# Predicted effects of sequence changes in a nanobody against a DUF3562 domain-containing protein

The target was a DUF3562 domain-containing protein from Gordonia, possibly represented here by only one of its domains.

Target sequence: MEDADERRQIGEVQERLIAAYADQPTQTVADAVEAAYRHFDGIRVRDFVPLLVERRANAALSGNGSGAMADSHLAPPHHDE

Starting nanobody, numbered sequentially along the chain: QVQLVESGGGLVQAGGSLRLSCTASGYTGIPIIMAWYRQAPGKERELVAAIADTGRTSYADSVKGRFTISRDNTKNTVSLQMDSLKPEDTAVYYCNAVYIGLGGNPWGEFWGQGTQVTVSS

Modelled complex:
């Protein structure tokens, strides 16, 4: 029950972030969410896992955890990252 | 190294109140989670309440409406206001803090020494 409900909540996080980062491929968002989820695998307070995952994935997608996405230059908008 | 120091435990009559406090020191960052757990004799340690650095809270069903967790990020202090105490609340209460990127794992977890709360009828 706990694992299935937690996974459902992670799915909801992913949907919110896909909407928030509509300018990025959905697989990029999914990968960021899954990486964040695995990062917190050992946390005791599981109720906070979706919150922590959303914050960490959001940071990765906004460029706080990776500069490549946030550094995009409009003159060469062809950058596939 | 991170140290957690609890205070505020003691003996109180059923229906009474206590306020626990815990301060984290030894690191300049703030914990992403601070929490209170409790362990009664012969029982497993259980989560009582937790609070994220954002202010989001979580409570065990047995304490909802009676206990309130809060934190002060400028002092790295977490508090637990315990109202309407019952004999079933008798336990050692442990402060817990979780940090990102500390302690060799993706996150580090630290515990206080515990403070005794005894609720008499």
């Amino acid at each position: 029950m706990e694992d299935a409900d937690e996974r459902r909540q992670i799915g909801e996080v992913q949907e919110r972030l896909i909407a928030a980062y509509a300018d990025q491929p959905t697989q990029t968002v999914a990968d960021a969410v899954e990486a964040a989820y695995r990062h917190f695998d050992g946390i005791r307070v599981r109720d906070f896992v979706p919150l922590l995952v959303e914050r960490r994935a959001n940071a990765a997608l906004s460029g706080n955890g990776s500069g490549a996405m946030a550094d995009s230059h409009l003159a060469p908008p062809h950058h596939d990252e | 190294q991170v140290q957690l120091v609890e205070s505020g435990g003691g003996l109180v009559q059923a229906g009474g109140s206590l306020r626990l406090s815990c301060t984290a020191s030894g690191y300049t960052g703030i914990p992403i989670i601070m929490a209170w757990y409790r362990q009664a004799p012969g029982k497993e340690r259980e989560l009582v309440a937790a609070i994220a650095d954002t202010g989001r809270t979580s409570y065990a069903d047995s304490v909802k409406g009676r206990f309130t967790i809060s934190r002060d990020n400028t002092k790295n202090t977490v508090s637990l206001q315990m109202d309407s105490l019952k004999p079933e609340d008798t336990a050692v209460y442990y402060c817990n803090a979780v940090y990102i990127g500390l302690g060799g794992n993706p996150w580090g977890e630290f515990w206080g020494q515990g403070t005794q709360v005894t609720v008499s009828s």

Nothing here was measured: the structures and every effect on binding were computed by a model.

## CDR1 and the Ile43, Val45 and Phe48 surface

In round 1, p.Ile33Val/p.Ala50Val was predicted to diminish binding, so the starting design remained the running best. Ile33, in CDR1, had lain against target Ile43, Val45 and Phe48, while Ala50, in CDR2, touched Val45 and Phe48. The variant could not be placed reliably, so its new contacts are unknown. One possible reason is that this closely filled apolar patch tolerated little change in side-chain size, but the two changes were not separated.

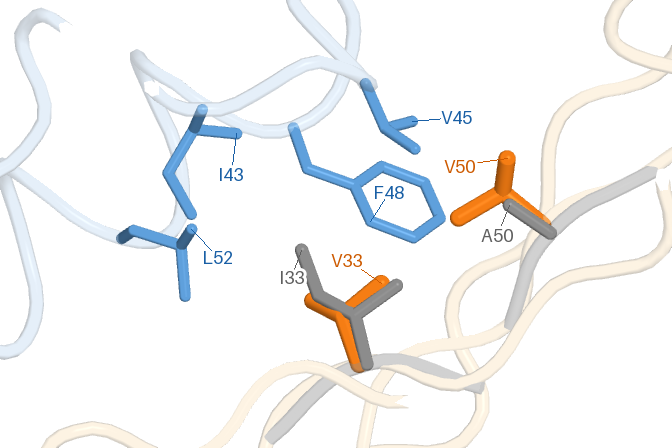
Close-up of p.Ile33Val/p.Ala50Val, with the old side chains in gray, the new ones in orange and target residues Ile43, Val45, Phe48 and Leu52 in blue. In every panel, a dashed line is a polar contact in that particular model; a bond that most other predictions lack is treated as absent in the text.

Round 2 tested p.Ile33Arg/p.Trp107Val, and computed binding went down sharply; the starting design was kept. Ile33 had filled the same apolar patch, and Trp107, in CDR3, had covered target Phe40, Gly42 and Ile43. No dependable position was obtained for either replacement. A charged arginine probably suits the patch poorly, and valine offers far less surface than tryptophan, though the share of each in the loss is unknown.

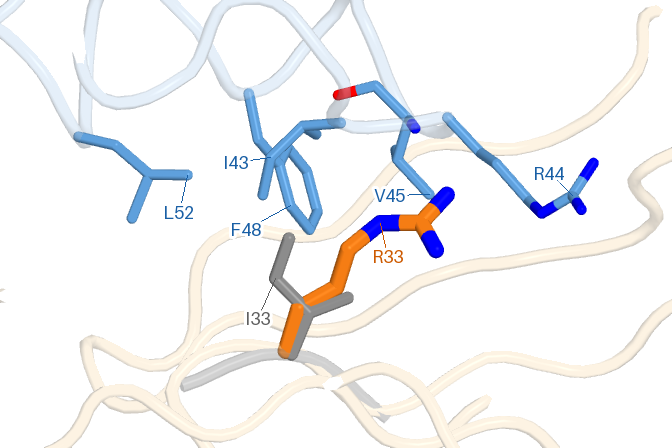
Close-up of p.Ile33Arg, with target residues Ile43, Arg44, Val45, Phe48 and Leu52.

Round 3 made a single change in CDR1, p.Ile30Thr, and predicted binding was essentially unchanged. It was not carried forward. Neither isoleucine nor threonine made a lasting contact with the target, which probably explains why swapping an apolar side chain for a polar one mattered so little.

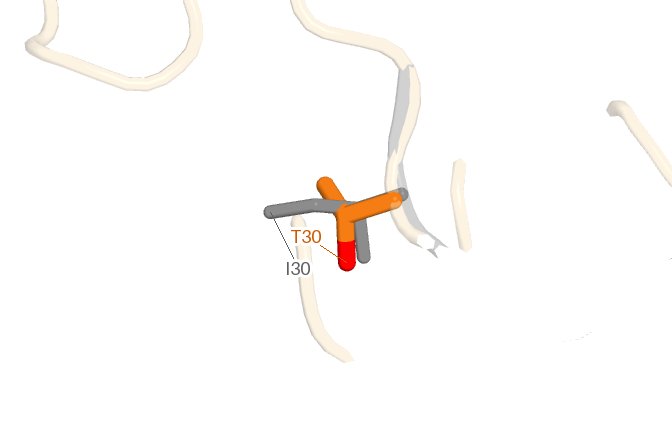
Close-up of p.Ile30Thr, where no target residue is near enough to be drawn.

With p.Ile33Asn/p.Ser58Asn/p.Glu109Arg, round 4 was predicted to destabilize the complex strongly, and the starting design again stood. Besides the apolar contacts of Ile33, the round altered Ser58 in CDR2, which had hydrogen-bonded to target Asp47 and touched Phe48, and Glu109 in CDR3, which had formed a salt bridge with target Arg44. The new contacts could not be modelled with confidence. Arginine at 109 would place positive charge near a positively charged target residue, a likely contributor that this three-way change cannot isolate.

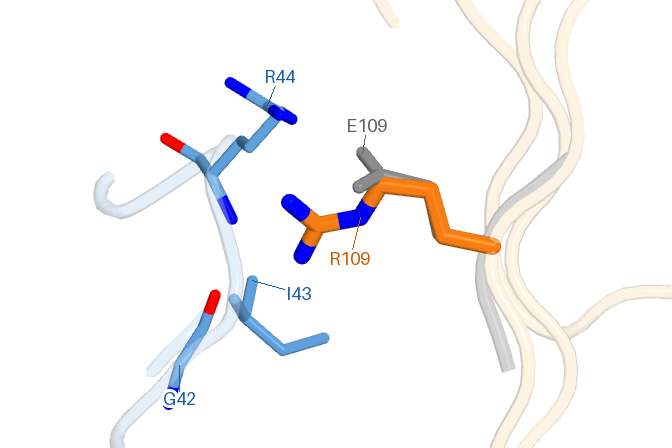
Close-up of p.Glu109Arg, with target residues Gly42, Ile43 and Arg44.

## CDR2 facing Arg55, and the CDR3 aromatic

Round 5 introduced p.Asp53Gln in CDR2 and left predicted binding about where it was; the change was not retained. Asp53 had formed a salt bridge with target Arg55, whereas Gln53 was modelled with a hydrogen bond to the same residue. A polar link without the charge was apparently enough here.

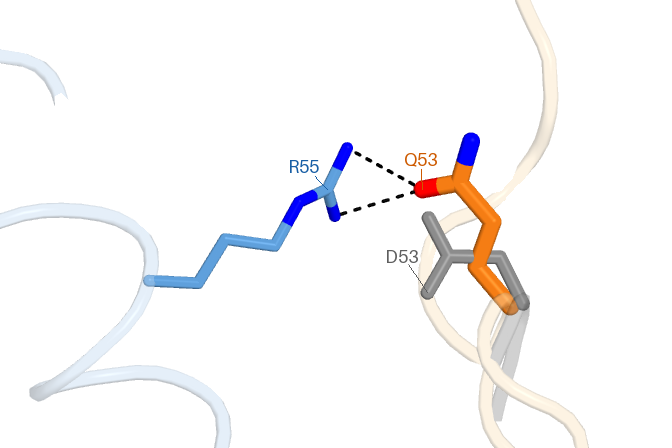
Close-up of p.Asp53Gln, with target residue Arg55.

In round 6, p.Ile33Leu/p.Trp107Tyr/p.Glu109Asp was expected to hurt binding, and the running best did not change. The three residues had supplied the apolar patch contact, the broad aromatic contact with Phe40, Gly42 and Ile43, and the salt bridge to Arg44. Each replacement kept the general character of the original, yet none could be positioned with confidence. Differences in size and reach may have mattered, but the round does not show at which position.

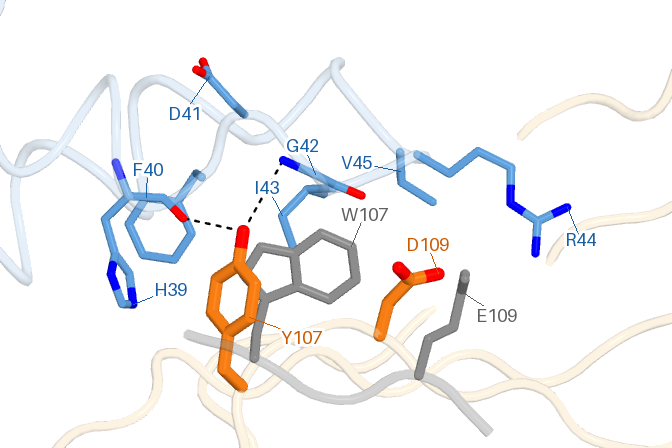
Close-up of p.Trp107Tyr/p.Glu109Asp, with target residues His39, Phe40, Asp41, Gly42, Ile43, Arg44 and Val45.

## CDR2 against the Phe48 and Leu51 helix

Round 7 changed one CDR2 residue, p.Ala52Val, and was predicted to boost binding by a large margin, making this variant the running best. Ala52 had touched only target Phe48; Val52 reached both Phe48 and Leu51. The larger apolar side chain probably covered more of the greasy helix surface. Elsewhere, the Trp107 side chain gained a hydrogen bond to the backbone of target Asp41 but gave up its contact with Phe40.

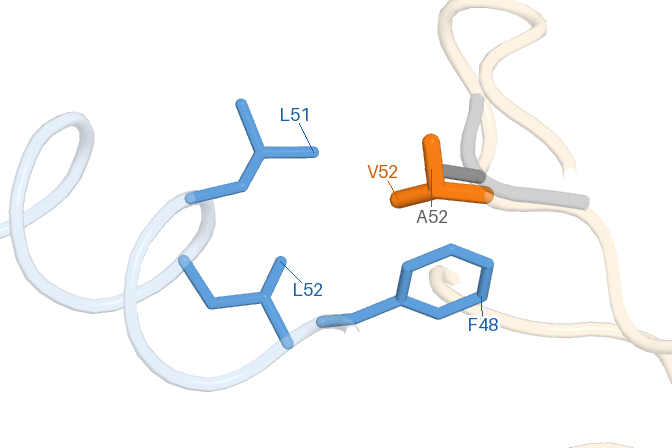
Close-up of p.Ala52Val, with target residues Phe48, Leu51 and Leu52.

Round 8 added p.Ile51Met/p.Glu109Arg to that design, and predicted binding was greatly reduced; the Val52 variant was kept. Ile51, in CDR2, had only grazed target Phe48, and Met51 made no lasting contact. Arg109 lost the salt bridge to target Arg44 and rested against Val45 instead, with the nanobody modelled in a different position. Like charges at 109 and Arg44 offer a plausible reason, although Met51 may have contributed.

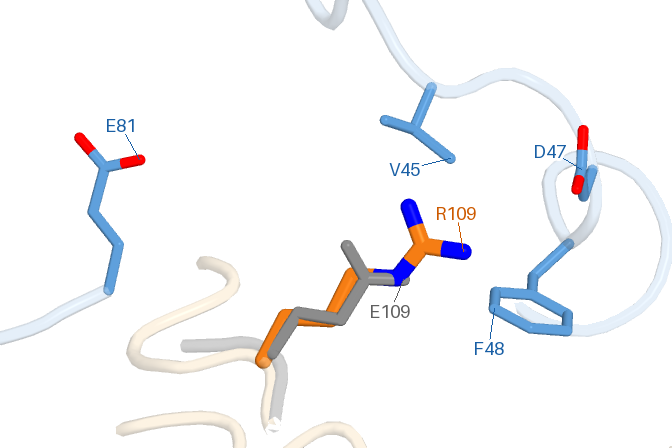
Close-up of p.Glu109Arg, with target residues Val45, Asp47, Phe48 and Glu81.

## The CDR3 edge and its neighbors

For p.Pro106Thr in round 9, predicted binding was about unchanged, and the running best stayed as it was. Pro106, in CDR3, had lain against target His39 and hydrogen-bonded to it through its own backbone. Thr106 merely brushed His39, and the modelled complex shifted somewhat. These contacts therefore seem to have contributed little by themselves.

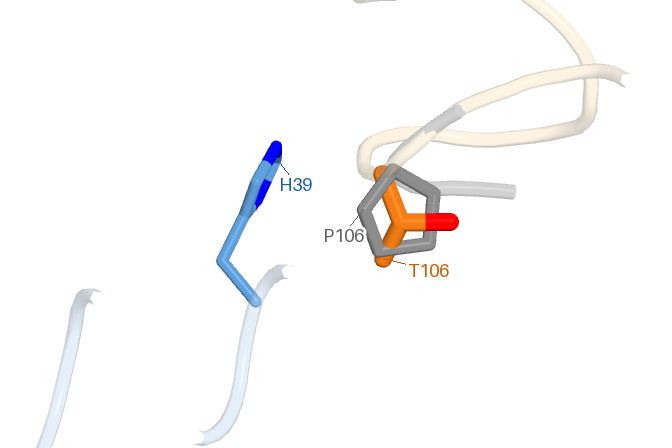
Close-up of p.Pro106Thr, with target residue His39.

Round 10 made the small CDR2 change p.Ile51Leu, yet it was predicted to diminish binding severely, and it was dropped. Both side chains touched target Phe48 only lightly. Trp107 regained contact with Phe40 but lost its side-chain hydrogen bond to the Asp41 backbone. These modest shifts do not adequately explain so large a drop.

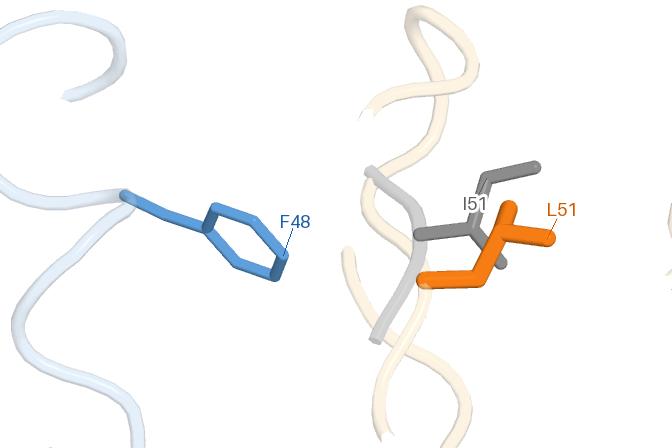
Close-up of p.Ile51Leu, with target residue Phe48.

The single CDR3 change in round 11, p.Glu109Leu, was also predicted to destabilize the complex strongly, leaving the running best in place. Glu109 had both touched target Arg44 and paired with it in a salt bridge. Leu109 lay against Val45 instead, and the nanobody took up a different modelled position. Because nothing else was altered, the loss can be assigned to this position, most likely to the missing negative charge.

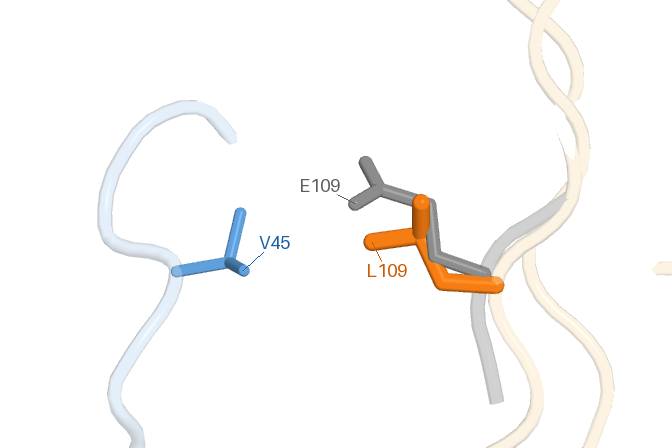
Close-up of p.Glu109Leu, with target residue Val45.

Round 12 combined p.Trp107Leu/p.Glu109Ser, and computed binding fell far below that of the running best, which was kept. The Trp107 side chain had hydrogen-bonded to the backbones of target His39 and Asp41 while covering Gly42 and Ile43; Glu109 had held Arg44. Neither new side chain could be placed securely. Leucine cannot make tryptophan's side-chain hydrogen bonds, and serine has no charge to offer Arg44, so both changes may have cost binding.

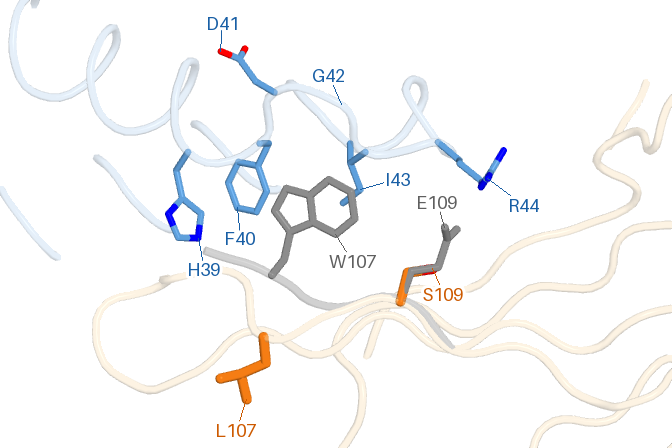
Close-up of p.Trp107Leu/p.Glu109Ser, with target residues His39, Phe40, Asp41, Gly42, Ile43 and Arg44.

In round 13, p.Thr57Phe/p.Ser58Val/p.Pro106Gly was expected to hurt binding badly, and the running best was unaltered. Thr57, in CDR2, had only skimmed target Phe48; Ser58 had hydrogen-bonded to Asp47, and Pro106 had contacted His39. The variant's contacts remained uncertain. Valine's inability to replace serine's side-chain hydrogen bond is one possible reason, but bulky Phe57 and flexible Gly106 were tested at the same time.

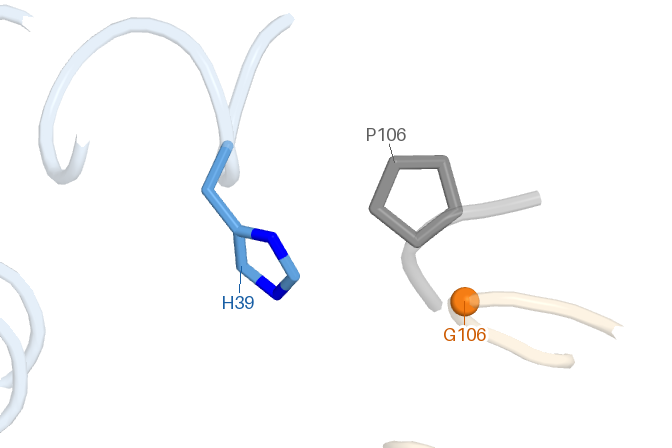
Close-up of p.Pro106Gly, with target residue His39.

## CDR3 near His39 and Arg56

Round 14 paired two CDR3 changes, p.Ile100Asp/p.Asn105Ser, and predicted binding was improved; the pair was carried forward. Ile100 had lain against target Phe40. Asp100 instead hydrogen-bonded to target His39 and formed a salt bridge with target Arg56, a charge match that probably helped. Residue 105 made no lasting contact before or after, but its contribution was not tested separately. Ser58 also gained contact with Asp47, while Val52 lost contact with Leu51.

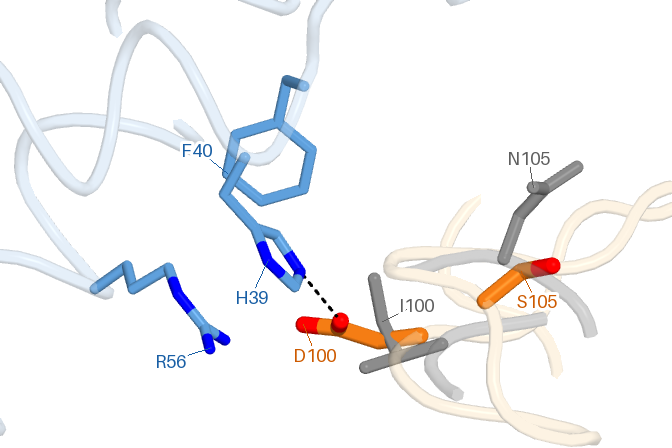
Close-up of p.Ile100Asp/p.Asn105Ser, with target residues His39, Phe40 and Arg56.

Round 15 brought in p.Asp53Glu/p.Ser58Tyr/p.Trp107Thr, which was predicted to diminish binding greatly, so the round 14 design stood. Asp53 had bridged to target Arg55, Ser58 had engaged Asp47 and Phe48, and Trp107 had covered Phe40, Gly42 and Ile43 while hydrogen-bonding to the backbones of His39 and Asp41. The replacements had no trustworthy modelled contacts. Losing the large aromatic surface is a likely cost, though not an isolated one.

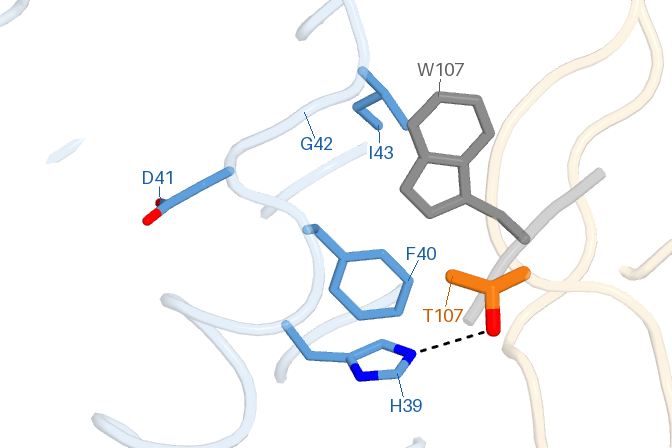
Close-up of p.Trp107Thr, with target residues His39, Phe40, Asp41, Gly42 and Ile43.

## CDR2 near Leu51, with CDR3 alongside

Round 16 combined p.Ile30Thr/p.Val52Leu/p.Arg56His and was predicted to stabilize the complex further, becoming the running best. Val52 had touched target Phe48; Leu52 reached Phe48, Leu51 and the target's own Leu52. The binder's residue 56, also in CDR2, moved from Phe48 as arginine to Leu51 as histidine. Thr30 again made no lasting contact. The wider apolar coverage by Leu52 is a reasonable explanation, but the three changes came together.

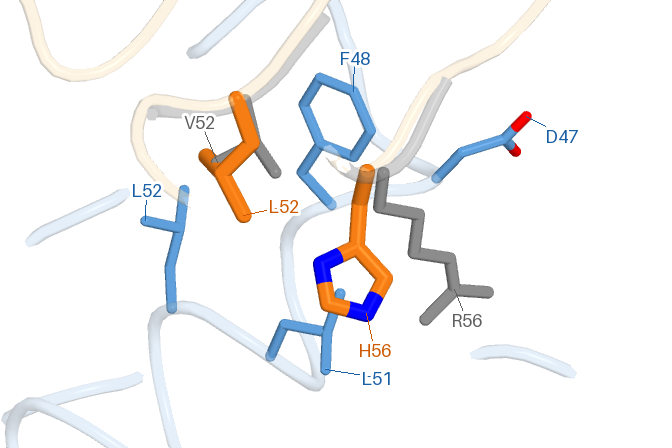
Close-up of p.Val52Leu/p.Arg56His, with target residues Asp47, Phe48, Leu51 and Leu52.

With p.His56Val/p.Val98Tyr/p.Glu109Gln, round 17 sent computed binding down steeply, and the running best was retained. Val56 barely reached target Leu51 and Glu54. In CDR3, residue 98 moved from Ile43 to Phe48, and Gln109 exchanged the Arg44 salt bridge for contacts with Val45 and Phe48. The nanobody also settled differently on the target. Loss of the charge pair is a plausible reason, without excluding the other two changes.

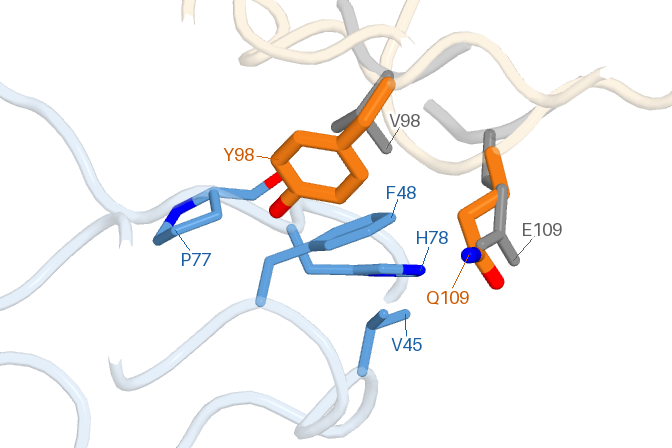
Close-up of p.Val98Tyr/p.Glu109Gln, with target residues Val45, Phe48, Pro77 and His78.

## CDR1 at Leu52 and CDR2 at Asp47

Round 18 tested p.Ile32Gln alone in CDR1 and was predicted to destabilize the complex strongly; the change was rejected. Ile32 had rested against target Leu52, whereas Gln32 only grazed Leu52 and Arg55. Trp107 also lost its side-chain hydrogen bond to the His39 backbone. A polar side chain was probably a poor match for the apolar leucine.

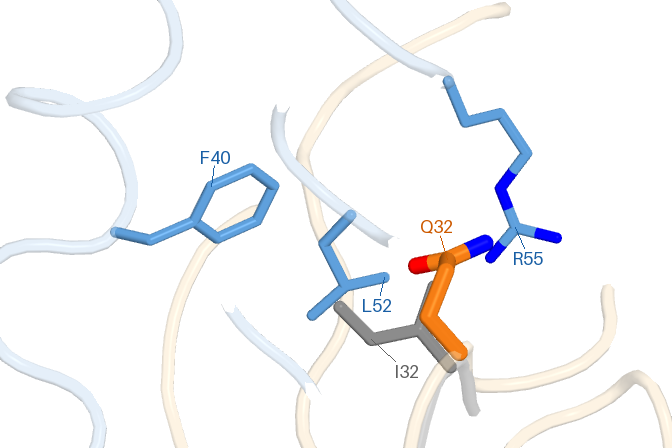
Close-up of p.Ile32Gln, with target residues Phe40, Leu52 and Arg55.

Round 19 placed a longer, charged side chain in CDR2, p.Ser58Arg, and predicted binding held level, so the running best was not replaced. Ser58 had hydrogen-bonded to target Asp47 and touched Asp47 and Phe48. Arg58 formed a salt bridge with Asp47 and also reached Val45, but Ile33 lost its contact with Val45. The gain and loss may have offset each other.

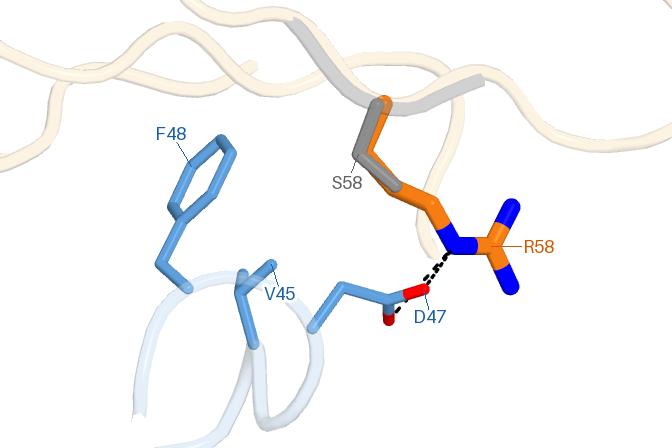
Close-up of p.Ser58Arg, with target residues Val45, Asp47 and Phe48.

The overall best was therefore the round 16 design, which differed from the start by p.Ile30Thr/p.Ala52Leu/p.Arg56His/p.Ile100Asp/p.Asn105Ser and was predicted to bind far better.

Best design: QVQLVESGGGLVQAGGSLRLSCTASGYTGTPIIMAWYRQAPGKERELVAAILDTGHTSYADSVKGRFTISRDNTKNTVSLQMDSLKPEDTAVYYCNAVYDGLGGSPWGEFWGQGTQVTVSS

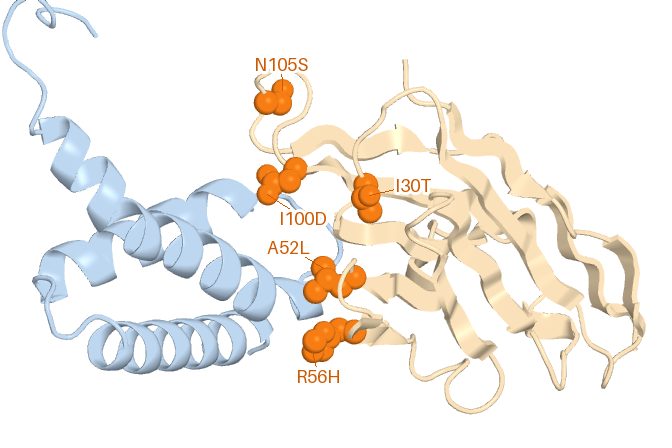
The whole final complex, with the target in pale blue, the nanobody in pale orange and the side chains that differ from the start as orange spheres.

## What this target wants from a binder

The predictions favor an apolar center bordered by well-matched charges. At binder position 52, they favor a branched apolar side chain against target Phe48 and Leu51: valine helped on its own, and leucine was part of a further improvement. Ile32 is best kept apolar against target Leu52. Ile33 also appears worth keeping against Ile43, Val45 and Phe48, since every round that changed it lost, though always alongside other changes.

Position 109 calls for glutamate facing target Arg44. Leucine alone was very costly, and every other replacement tried there belonged to a losing combination, including the shorter aspartate. Trp107 likewise seems best left as a large aromatic able to hydrogen-bond to the target backbone, although its replacements were never tested alone. Asp100, facing target His39 and Arg56, is favored with the caution that it arrived with Ser105.

Some positions look more forgiving. Gln53 and Asp53 were predicted to perform alike opposite Arg55, as were Arg58 and Ser58 opposite Asp47, and Thr106 and Pro106 beside His39. That tolerance need not extend to other side chains there. Ile51 deserves caution: even leucine was predicted to be very harmful, for reasons the contacts do not make clear. Above all, the predictions advise against removing the negative charge facing Arg44 or putting a polar side chain against Leu52.